# Changing a minibinder against phosphatidylethanolamine-binding protein 1

The target is phosphatidylethanolamine-binding protein 1 from Anura.

Target sequence: MVSQWDGHLQLSDVDEKPKCLLRVKHEKVCIDQLGKEVKPCQITKKPTIEWDGMNPDKLHTVVLTDPDVPSQSDRSMAQWHHYVAVNVKGNDLSTGDTLTEYVGSGAGKDTGLHRYTWVVYEQKGPLKCDEPHIDDRTAAGREKFNVSRFRKKYGLGAPCAGVCFLAEWDETVPALYKQMGVE

Starting binder: QELTDEELYEKAKRVYRRLDRKRDKGKATKEEEQLYFKAFFLMSQLRIYKEKGQKERNDPDFLRWKRAVERAN

The two are predicted to dock like this:
Amino acid sequence: MVSQWDGHLQLSDVDEKPKCLLRVKHEKVCIDQLGKEVKPCQITKKPTIEWDGMNPDKLHTVVLTDPDVPSQSDRSMAQWHHYVAVNVKGNDLSTGDTLTEYVGSGAGKDTGLHRYTWVVYEQKGPLKCDEPHIDDRTAAGREKFNVSRFRKKYGLGAPCAGVCFLAEWDETVPALYKQMGVE
Amino acid sequence: QELTDEELYEKAKRVYRRLDRKRDKGKATKEEEQLYFKAFFLMSQLRIYKEKGQKERNDPDFLRWKRAVERAN
């Protein structure tokens, strides 16, 4: 299921391949295969997540990034992080400590498909992170995130689950720009 | 007097670089952080227009970014 992670999708910004496929459930779409194409309008709200072998008594770090900012051919702002939570018990995102509040796709008009990447790391124990909190109305600080450096900083191994989806601009993107103060 | 695309790009680049330095020093305000990204998006969109030979400049987000950069010091 994740065998194509380092194949034609070239998801090398995540430096260790996930062990299994993450399923990401939005109200109107389920991201249940690597490289599934979705529309920004389908993913405006924070989803639920699940994966085979999830241990409900473990804590997890959950990250959503876009490495293709502004585009796949110009990654000068990569990686843009859309969600970061730590100390998530099992798969219940509401139990975690959110460092970066969820925002949906802001893929720029005419920039093509972006390879949005969810990863879940199983933690060895609780984390106390020193990154600033970024709310869902703030763009500043989301740019030039390094997920590999982040996971190494906190002693995290290979992701226990992950998935990539593809999205490009649609007419809902400008509302996100307004929400973030960048319209 | 309205800037040409090339003049607008160069102004956006100056604004972006000035604000990048302020951000590195931790001195950018919330509004300056927002302008930093508007300048970046403007530069990116101008490159796309040039590469595609697109002459239309009627995208509402582009126009808002343009106005923000034009008003900046």

All structures and effects described here are computed predictions, and none has been confirmed by experiment.

## 1. Arg64→Lys

Arg64, in the binder's third helix, lies against the target's Glu183 and forms a salt bridge with it. With lysine here, the modelled interaction gets stronger, and this variant becomes the parent sequence for the next step.

Lysine keeps the same contacts, while binder Asp59 gains a salt bridge to target Lys109. The slimmer side chain may let this end of the binder settle differently.

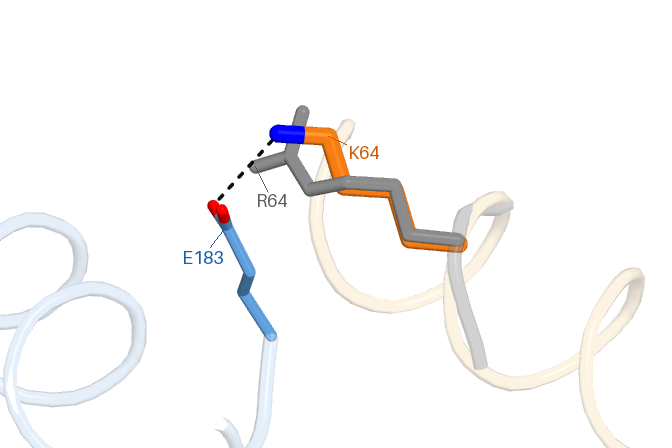
Arg64→Lys beside target Glu183, with the old side chain in gray, the new one in orange and the target's residues in blue. Here and below, any dashes link polar atoms that lie close in one sampled model; the text goes by what most predictions agree on, which may be fewer bonds.

## 2. Arg23→Lys/Phe40→Arg/Phe41→Met/Arg47→Ala

Binder Arg23, in the first helix, pairs with target Glu143. In the second helix, Phe40 covers the target's Pro70 and Met77, Phe41 touches its Val182, and Arg47 pairs with its Asp74. The variant scores far below the parent sequence and is dropped.

No reliable binding arrangement emerges. Losing two aromatic rings and an ion pair could be costly, but the blame cannot be divided.

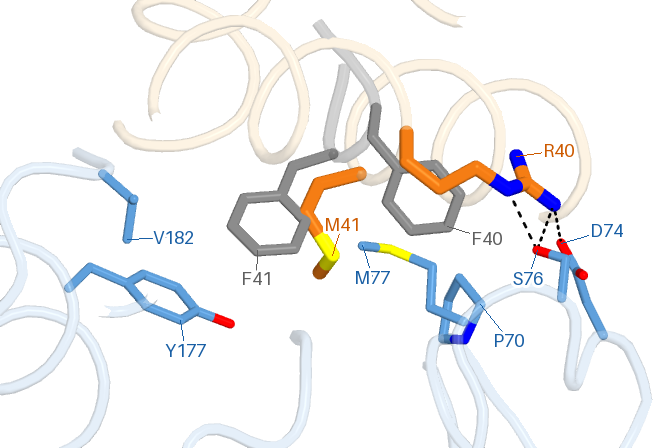
Phe40→Arg and Phe41→Met, with target Pro70, Asp74, Met77 and Val182.

## 3. Tyr16→Phe/Phe37→Ile/Lys38→Glu/Phe40→Leu

Binder Tyr16 and Phe40 both touch target Met77. Phe37 nestles among the target's Trp80, Ala139, Ala140 and Glu143, and Lys38 meets its Val182. The modelled interaction gets much weaker, so the parent sequence stays.

The binder's placement becomes uncertain. Isoleucine and leucine may not fill the space of the rings, and Glu38 brings negative charge toward the target's acidic end. Either could contribute.

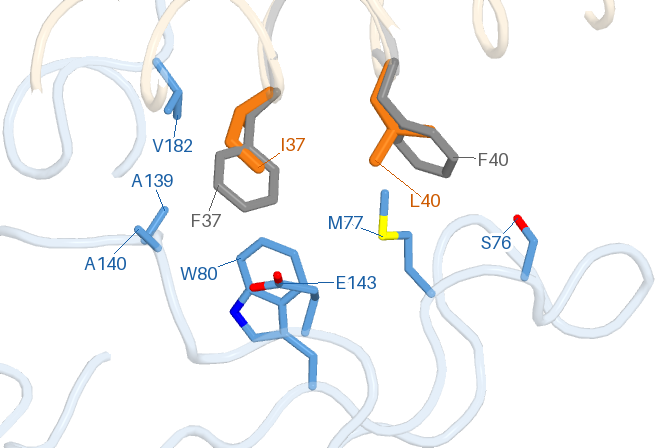
Phe37→Ile and Phe40→Leu laid onto the parent's pose, near target Met77, Trp80, Ala139, Ala140 and Glu143.

## 4. Lys52→Arg

Lys52, in the binder's second helix, forms a salt bridge with target Asp110. Arginine scores about level with it and is not kept.

The bridge survives with added surface contact, and binder Gln45 gains a hydrogen bond to the same aspartate. Binder Asp59, however, loses its link to target Lys109. These shifts may cancel out.

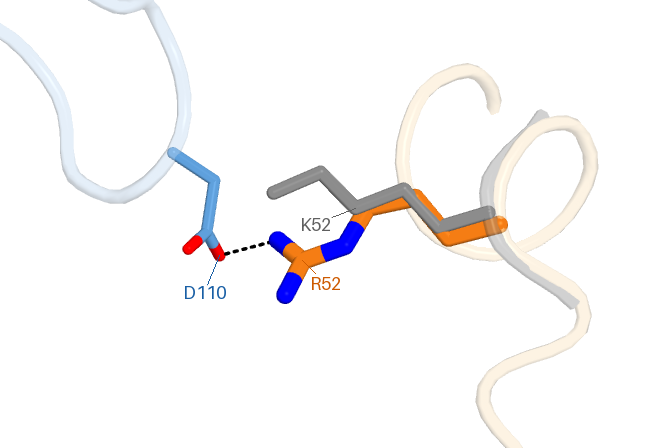
Lys52→Arg next to target Asp110.

## 5. Ile48→Lys

Ile48, one helical turn earlier, also rests against target Asp110. Lysine here makes the modelled interaction far weaker and is discarded.

The complex no longer has a dependable predicted structure. A positive charge beside an aspartate looks attractive, but the target's Lys109 is next door. The site probably values isoleucine's compact, nonpolar shape more than another possible ion pair.

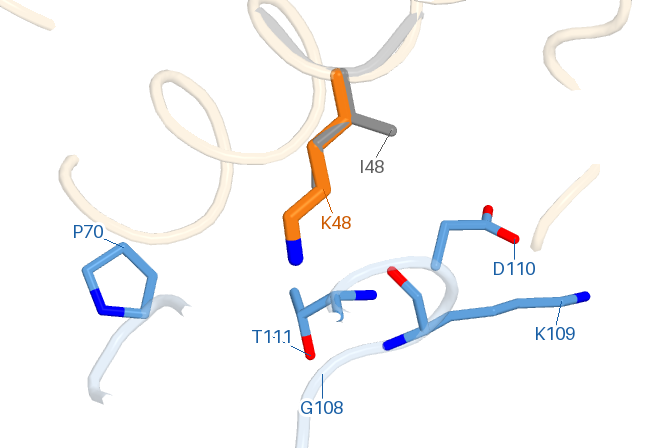
Ile48→Lys laid onto the parent's pose, near target Pro70, Lys109, Asp110 and Thr111.

## 6. Phe40→Arg

This change from step 2 now comes alone, replacing the binder ring that covers target Pro70 and Met77. It scores far below the parent sequence, which remains in place.

Again the binder has no trustworthy position, so this change alone is enough to disrupt the predicted interface. Proline and methionine offer a greasy surface, probably a poor exchange for the water that arginine's charge would have to shed.

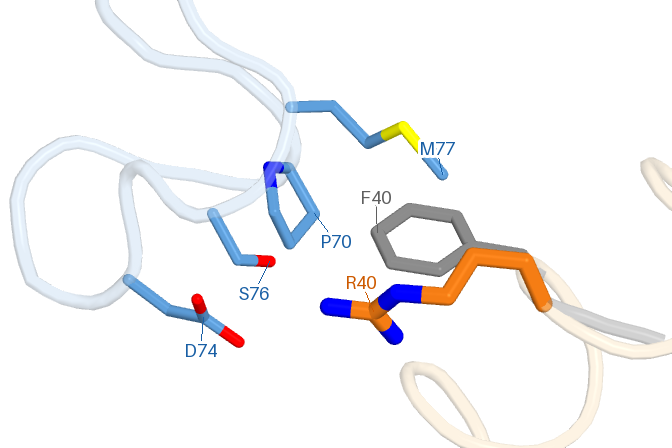
Phe40→Arg laid onto the parent's pose, with target Pro70, Asp74, Ser76 and Met77.

## 7. Asp61→Ile

Asp61, in the binder's third helix, touches target Tyr177 and sits close to the like charge of target Glu183. With isoleucine, the modelled interaction gets much stronger, giving a new parent sequence.

Ile61 contacts both Pro174 and Tyr177 on the target's helix, and binder Lys38 now reaches target Glu183. The change probably helps twice, by removing repulsion and by offering a nonpolar side chain to two rings. The gain comes even though binder Asp59 loses its salt bridge to target Lys109.

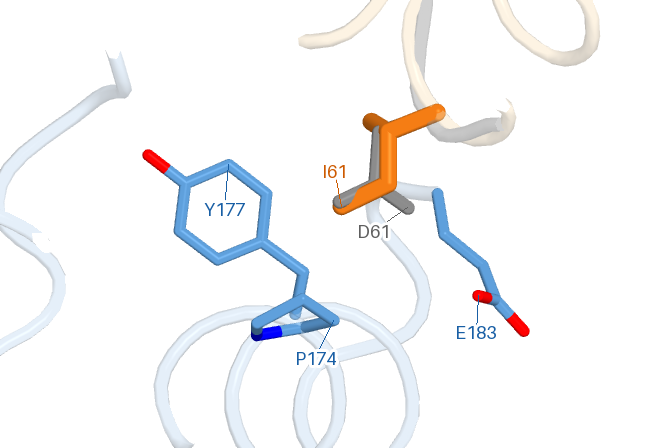
Asp61→Ile among target Pro174, Tyr177 and Glu183.

## 8. Ser44→Phe

Ser44, in the binder's second helix, touches target Pro70. Phenylalanine leaves the modelled interaction essentially unchanged, and the parent sequence keeps its serine.

The ring extends to the target's Asp74 and Thr111 while still meeting Pro70. There is room for it, but covering polar groups may cost as much as the added contact earns.

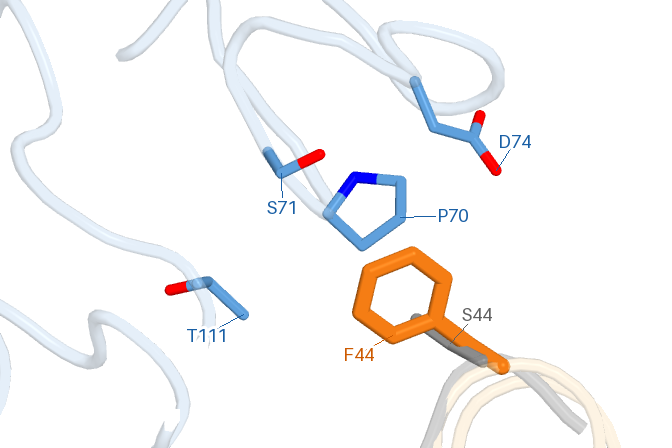
Ser44→Phe with target Pro70, Ser71, Asp74 and Thr111.

## 9. Arg23→Glu/Phe40→Leu/Ser44→Thr/Lys64→Arg

Binder Arg23 and Lys64 pair with the target's Glu143 and Glu183, respectively. Phe40 and Ser44 share target Pro70, with Phe40 also on Met77. The combination scores far below the parent sequence and is set aside.

The prediction cannot place this binder with confidence. Glu23 would face a like charge, position 40 loses its ring again, and Arg64 undoes step 1. Their separate costs are unknown.

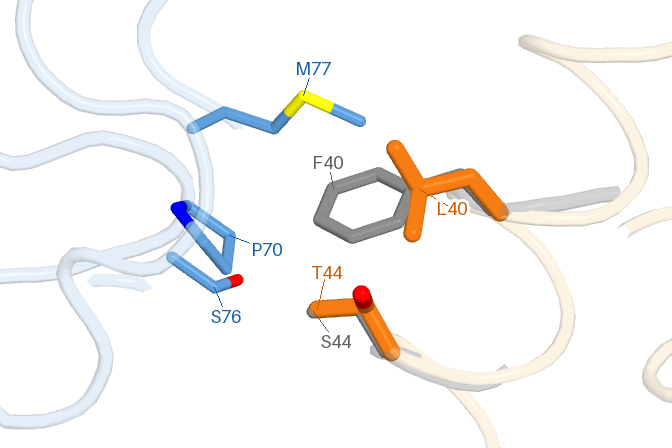
Ser44→Thr and Phe40→Leu laid onto the parent's pose, near target Pro70, Ser76 and Met77.

## 10. Lys30→Arg

Lys30, early in the binder's second helix, has no consistent contact with the target. Arginine scores about the same, so the parent sequence stands.

Arg30 hydrogen-bonds to the target's Thr138 and to the backbone of its Arg137. At the edge of an interface, such bonds may merely replace bonds to water.

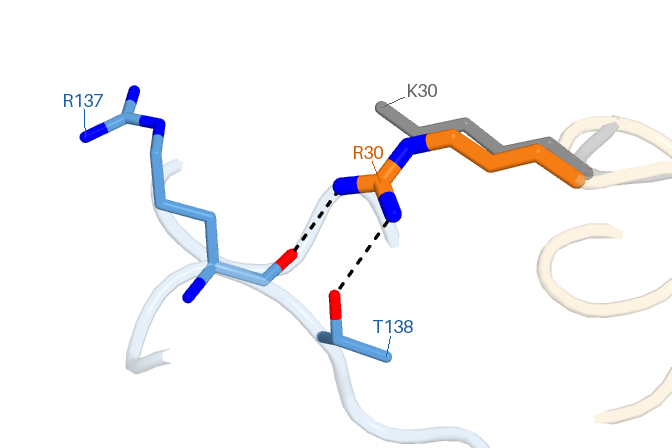
Lys30→Arg near target Arg137 and Thr138.

## 11. Ser44→Phe/Gln54→Ile/Asp59→Tyr/Trp65→Gln

Binder Ser44 touches target Pro70, while the loop residues Gln54 and Asp59 only graze the target's Asp110 and Lys109, respectively. Trp65, in the third helix, lies against target Tyr177 and Glu183 and hydrogen-bonds to the backbone of Val182. Together, the changes make the modelled interaction stronger, and all four enter the parent sequence.

Phe44 spreads over the target's Pro70, Ser71, Asp74 and Thr111, while Ile54 remains marginal. Tyr59 meets target Lys109, Trp169 and Pro174 and hydrogen-bonds to Trp169. Gln65 gives up Tyr177 but keeps the other contacts of tryptophan.

Elsewhere, binder Phe41 reaches target Trp80, Ile61 reaches Glu183, and Lys52 trades its salt bridge with Asp110 for a bond to that residue's backbone. Tyr59's new patch is a plausible source of the gain, and Phe44 alone was neutral, but no single change can be credited.

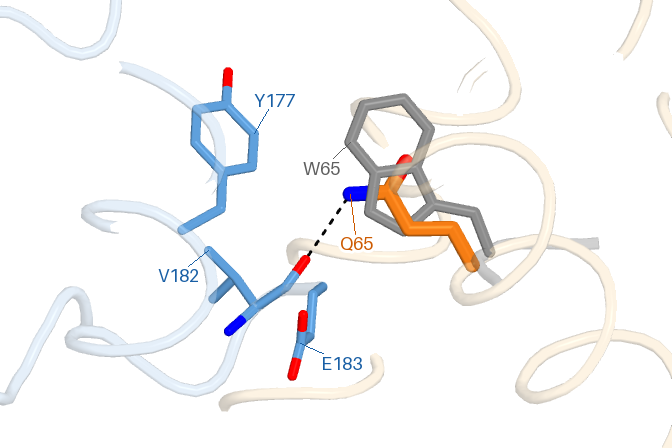
Trp65→Gln beside target Tyr177, Val182 and Glu183.

## 12. Lys64→Asn

Binder Lys64 still forms its salt bridge with target Glu183. Swapping in asparagine makes no clear difference to the modelled interaction, and lysine stays.

Asn64 remains against the glutamate and hydrogen-bonds to it. A positive charge therefore seems optional here, which fits arginine having done less well than lysine despite making the same bridge.

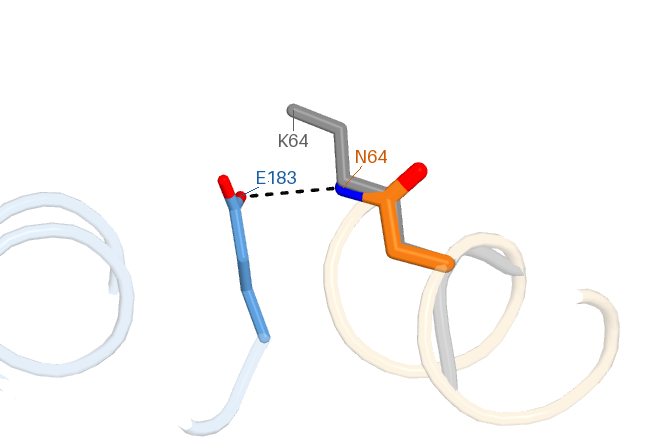
Lys64→Asn next to target Glu183.

## 13. Glu33→Tyr

Glu33, in the binder's second helix, touches target Ala140. The tyrosine variant scores on a par with the parent sequence and is not adopted.

Tyr33 keeps that contact, leans on target Glu143, and hydrogen-bonds to it and to the backbone of Gly141. Binder Phe41 also reaches target Val69. Meanwhile binder Arg23 comes close to the positive target Lys144, which may offset these additions.

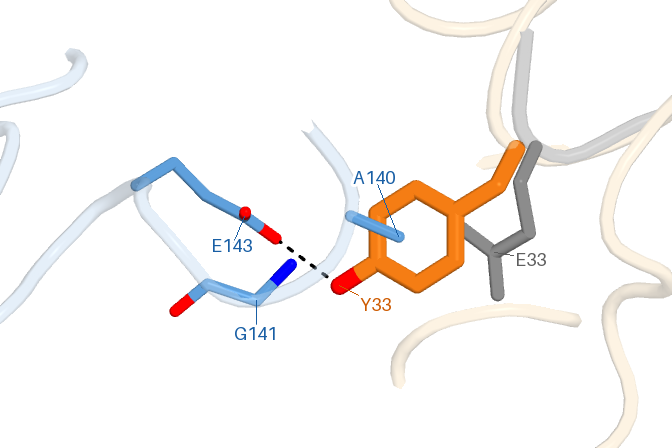
Glu33→Tyr with target Ala140, Gly141 and Glu143.

## 14. Arg23→Trp/Arg47→Trp/Tyr59→Leu/Gln65→Ser

Binder Arg23 and Arg47 pair with target Glu143 and Asp74. Tyr59 lies against the target's Lys109, Trp169 and Pro174, and Gln65 bonds to its Val182 backbone. The modelled interaction gets far weaker, and none of the changes is kept.

No convincing complex is predicted. Bulky tryptophans cannot replace the salt bridges, leucine lacks tyrosine's hydroxyl, and serine may be too short to reach its partner. Any mix of these could be responsible.

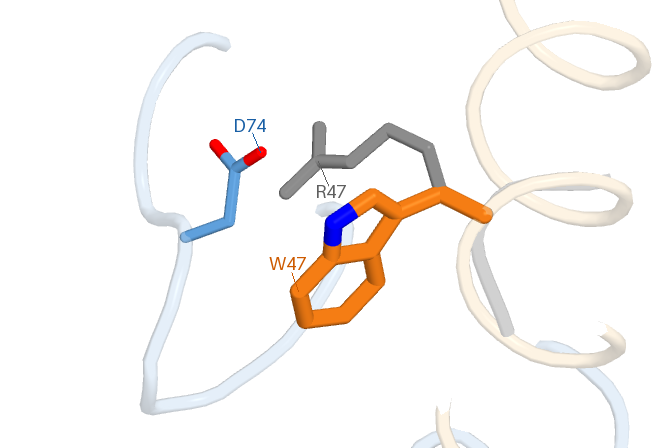
Arg47→Trp laid onto the parent's pose, beside target Asp74.

## 15. Gln45→Glu

Gln45, in the binder's second helix, only brushes the target's Lys109 and Asp110. Glutamate scores below the parent sequence and is left behind.

Glu45 ends up near the negative Asp110 without pairing with Lys109, and binder Phe44 loses touch with target Ser71. Since glutamine and glutamate are nearly the same shape, charge repulsion is the likely cause.

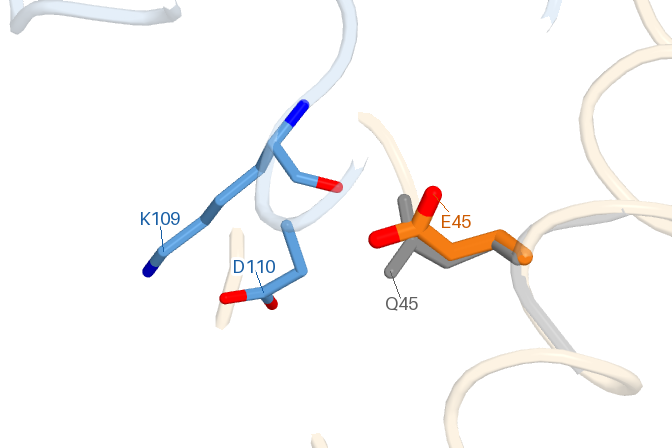
Gln45→Glu near target Lys109 and Asp110.

## 16. Gln65→Met

Binder Gln65 rests on target Glu183 and hydrogen-bonds to the backbone of Val182. With methionine, the modelled interaction gets weaker, so glutamine remains.

Met65 still touches Glu183, and binder Phe41 picks up target Val69, but the backbone bond disappears. Both tryptophan and glutamine carry a side-chain NH that methionine lacks, which suggests that this position needs a hydrogen-bond donor.

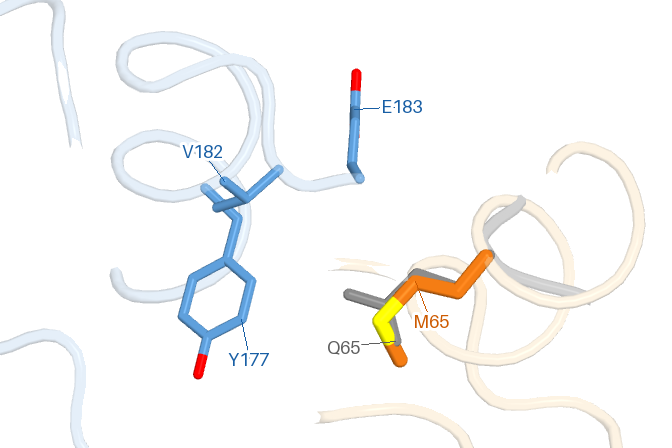
Gln65→Met with target Tyr177, Val182 and Glu183.

## 17. Ile54→His

Ile54, in the loop after the binder's second helix, makes only a glancing contact with target Asp110. Histidine scores below it, and the parent sequence is retained.

His54 has no lasting target contact. Binder Lys52 switches from the backbone of target Asp110 back to a salt bridge, and binder Glu56 pairs with target Lys109. These contacts do not readily explain the decline, though a shift in the loop is possible.

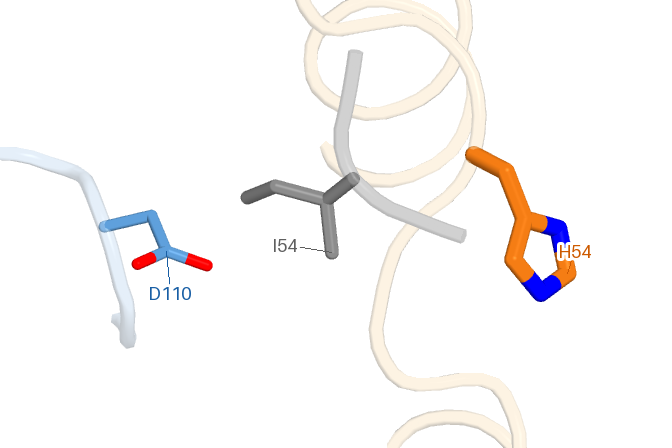
Ile54→His near target Asp110.

## 18. Gln34→Asn/Phe37→Glu/Phe44→Leu/Lys64→Arg

Binder Gln34 touches target Gly181, and Phe37 sits among the target's Met77, Trp80, Ala139, Ala140 and Glu143. Phe44 covers the patch around target Pro70, while Lys64 pairs with Glu183. This variant scores far below the parent sequence and is dropped.

Its position on the target is unresolved. Glu37 is the natural suspect, since it would put a charge in a largely nonpolar site beside another glutamate, but it is not tested alone.

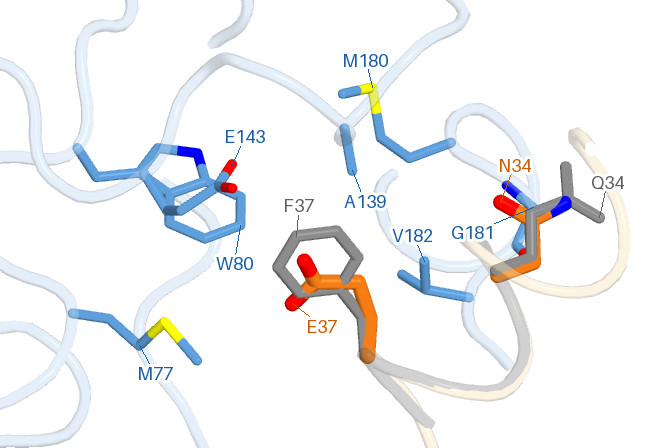
Phe37→Glu and Gln34→Asn laid onto the parent's pose, with target Met77, Trp80, Ala139, Glu143 and Gly181.

## The resulting design

The best design is the one from step 11, carrying Ser44→Phe/Gln54→Ile/Asp59→Tyr/Asp61→Ile/Arg64→Lys/Trp65→Gln. It scores far above the starting binder, and its interface is predicted with confidence.

Final binder: QELTDEELYEKAKRVYRRLDRKRDKGKATKEEEQLYFKAFFLMFQLRIYKEKGIKERNYPIFLKQKRAVERAN

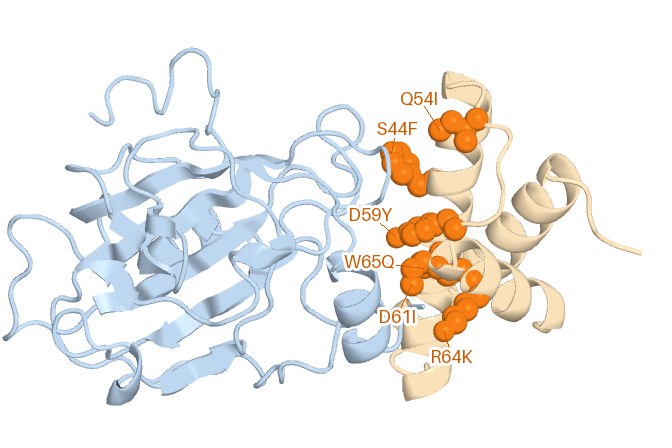
The whole final complex, with the target in pale blue, the binder in pale orange and the side chains that differ from the start as orange spheres.

## What this target wants

The predictions favor a nonpolar face on the binder's second helix, with Phe40 over target Pro70 and Met77 and Ile48 against target Asp110. A positive charge at either position is enough to undo the modelled complex. Phe37 and Phe41 extend that face to target Trp80, although they are only ever changed in groups.

Further along, the predictions favor a nonpolar residue at binder position 61, facing target Pro174 and Tyr177, which gives the largest gain. Position 65 appears to need a hydrogen-bond donor for the target's Val182 backbone, while 64 accepts lysine or asparagine beside target Glu183. Isoleucine does better than histidine at 54. Tyr59 against target Trp169 looks worth keeping, as do Arg23 and Arg47 opposite target Glu143 and Asp74, though none of these three is tested alone.

The predictions argue against negative charge at binder positions 45 and 61, near the target's Asp110 and Glu183. They also give little reward for contacts as such: larger side chains at 30, 33, 44 and 52 each touch more of the target, yet on their own leave the modelled interaction about where it was.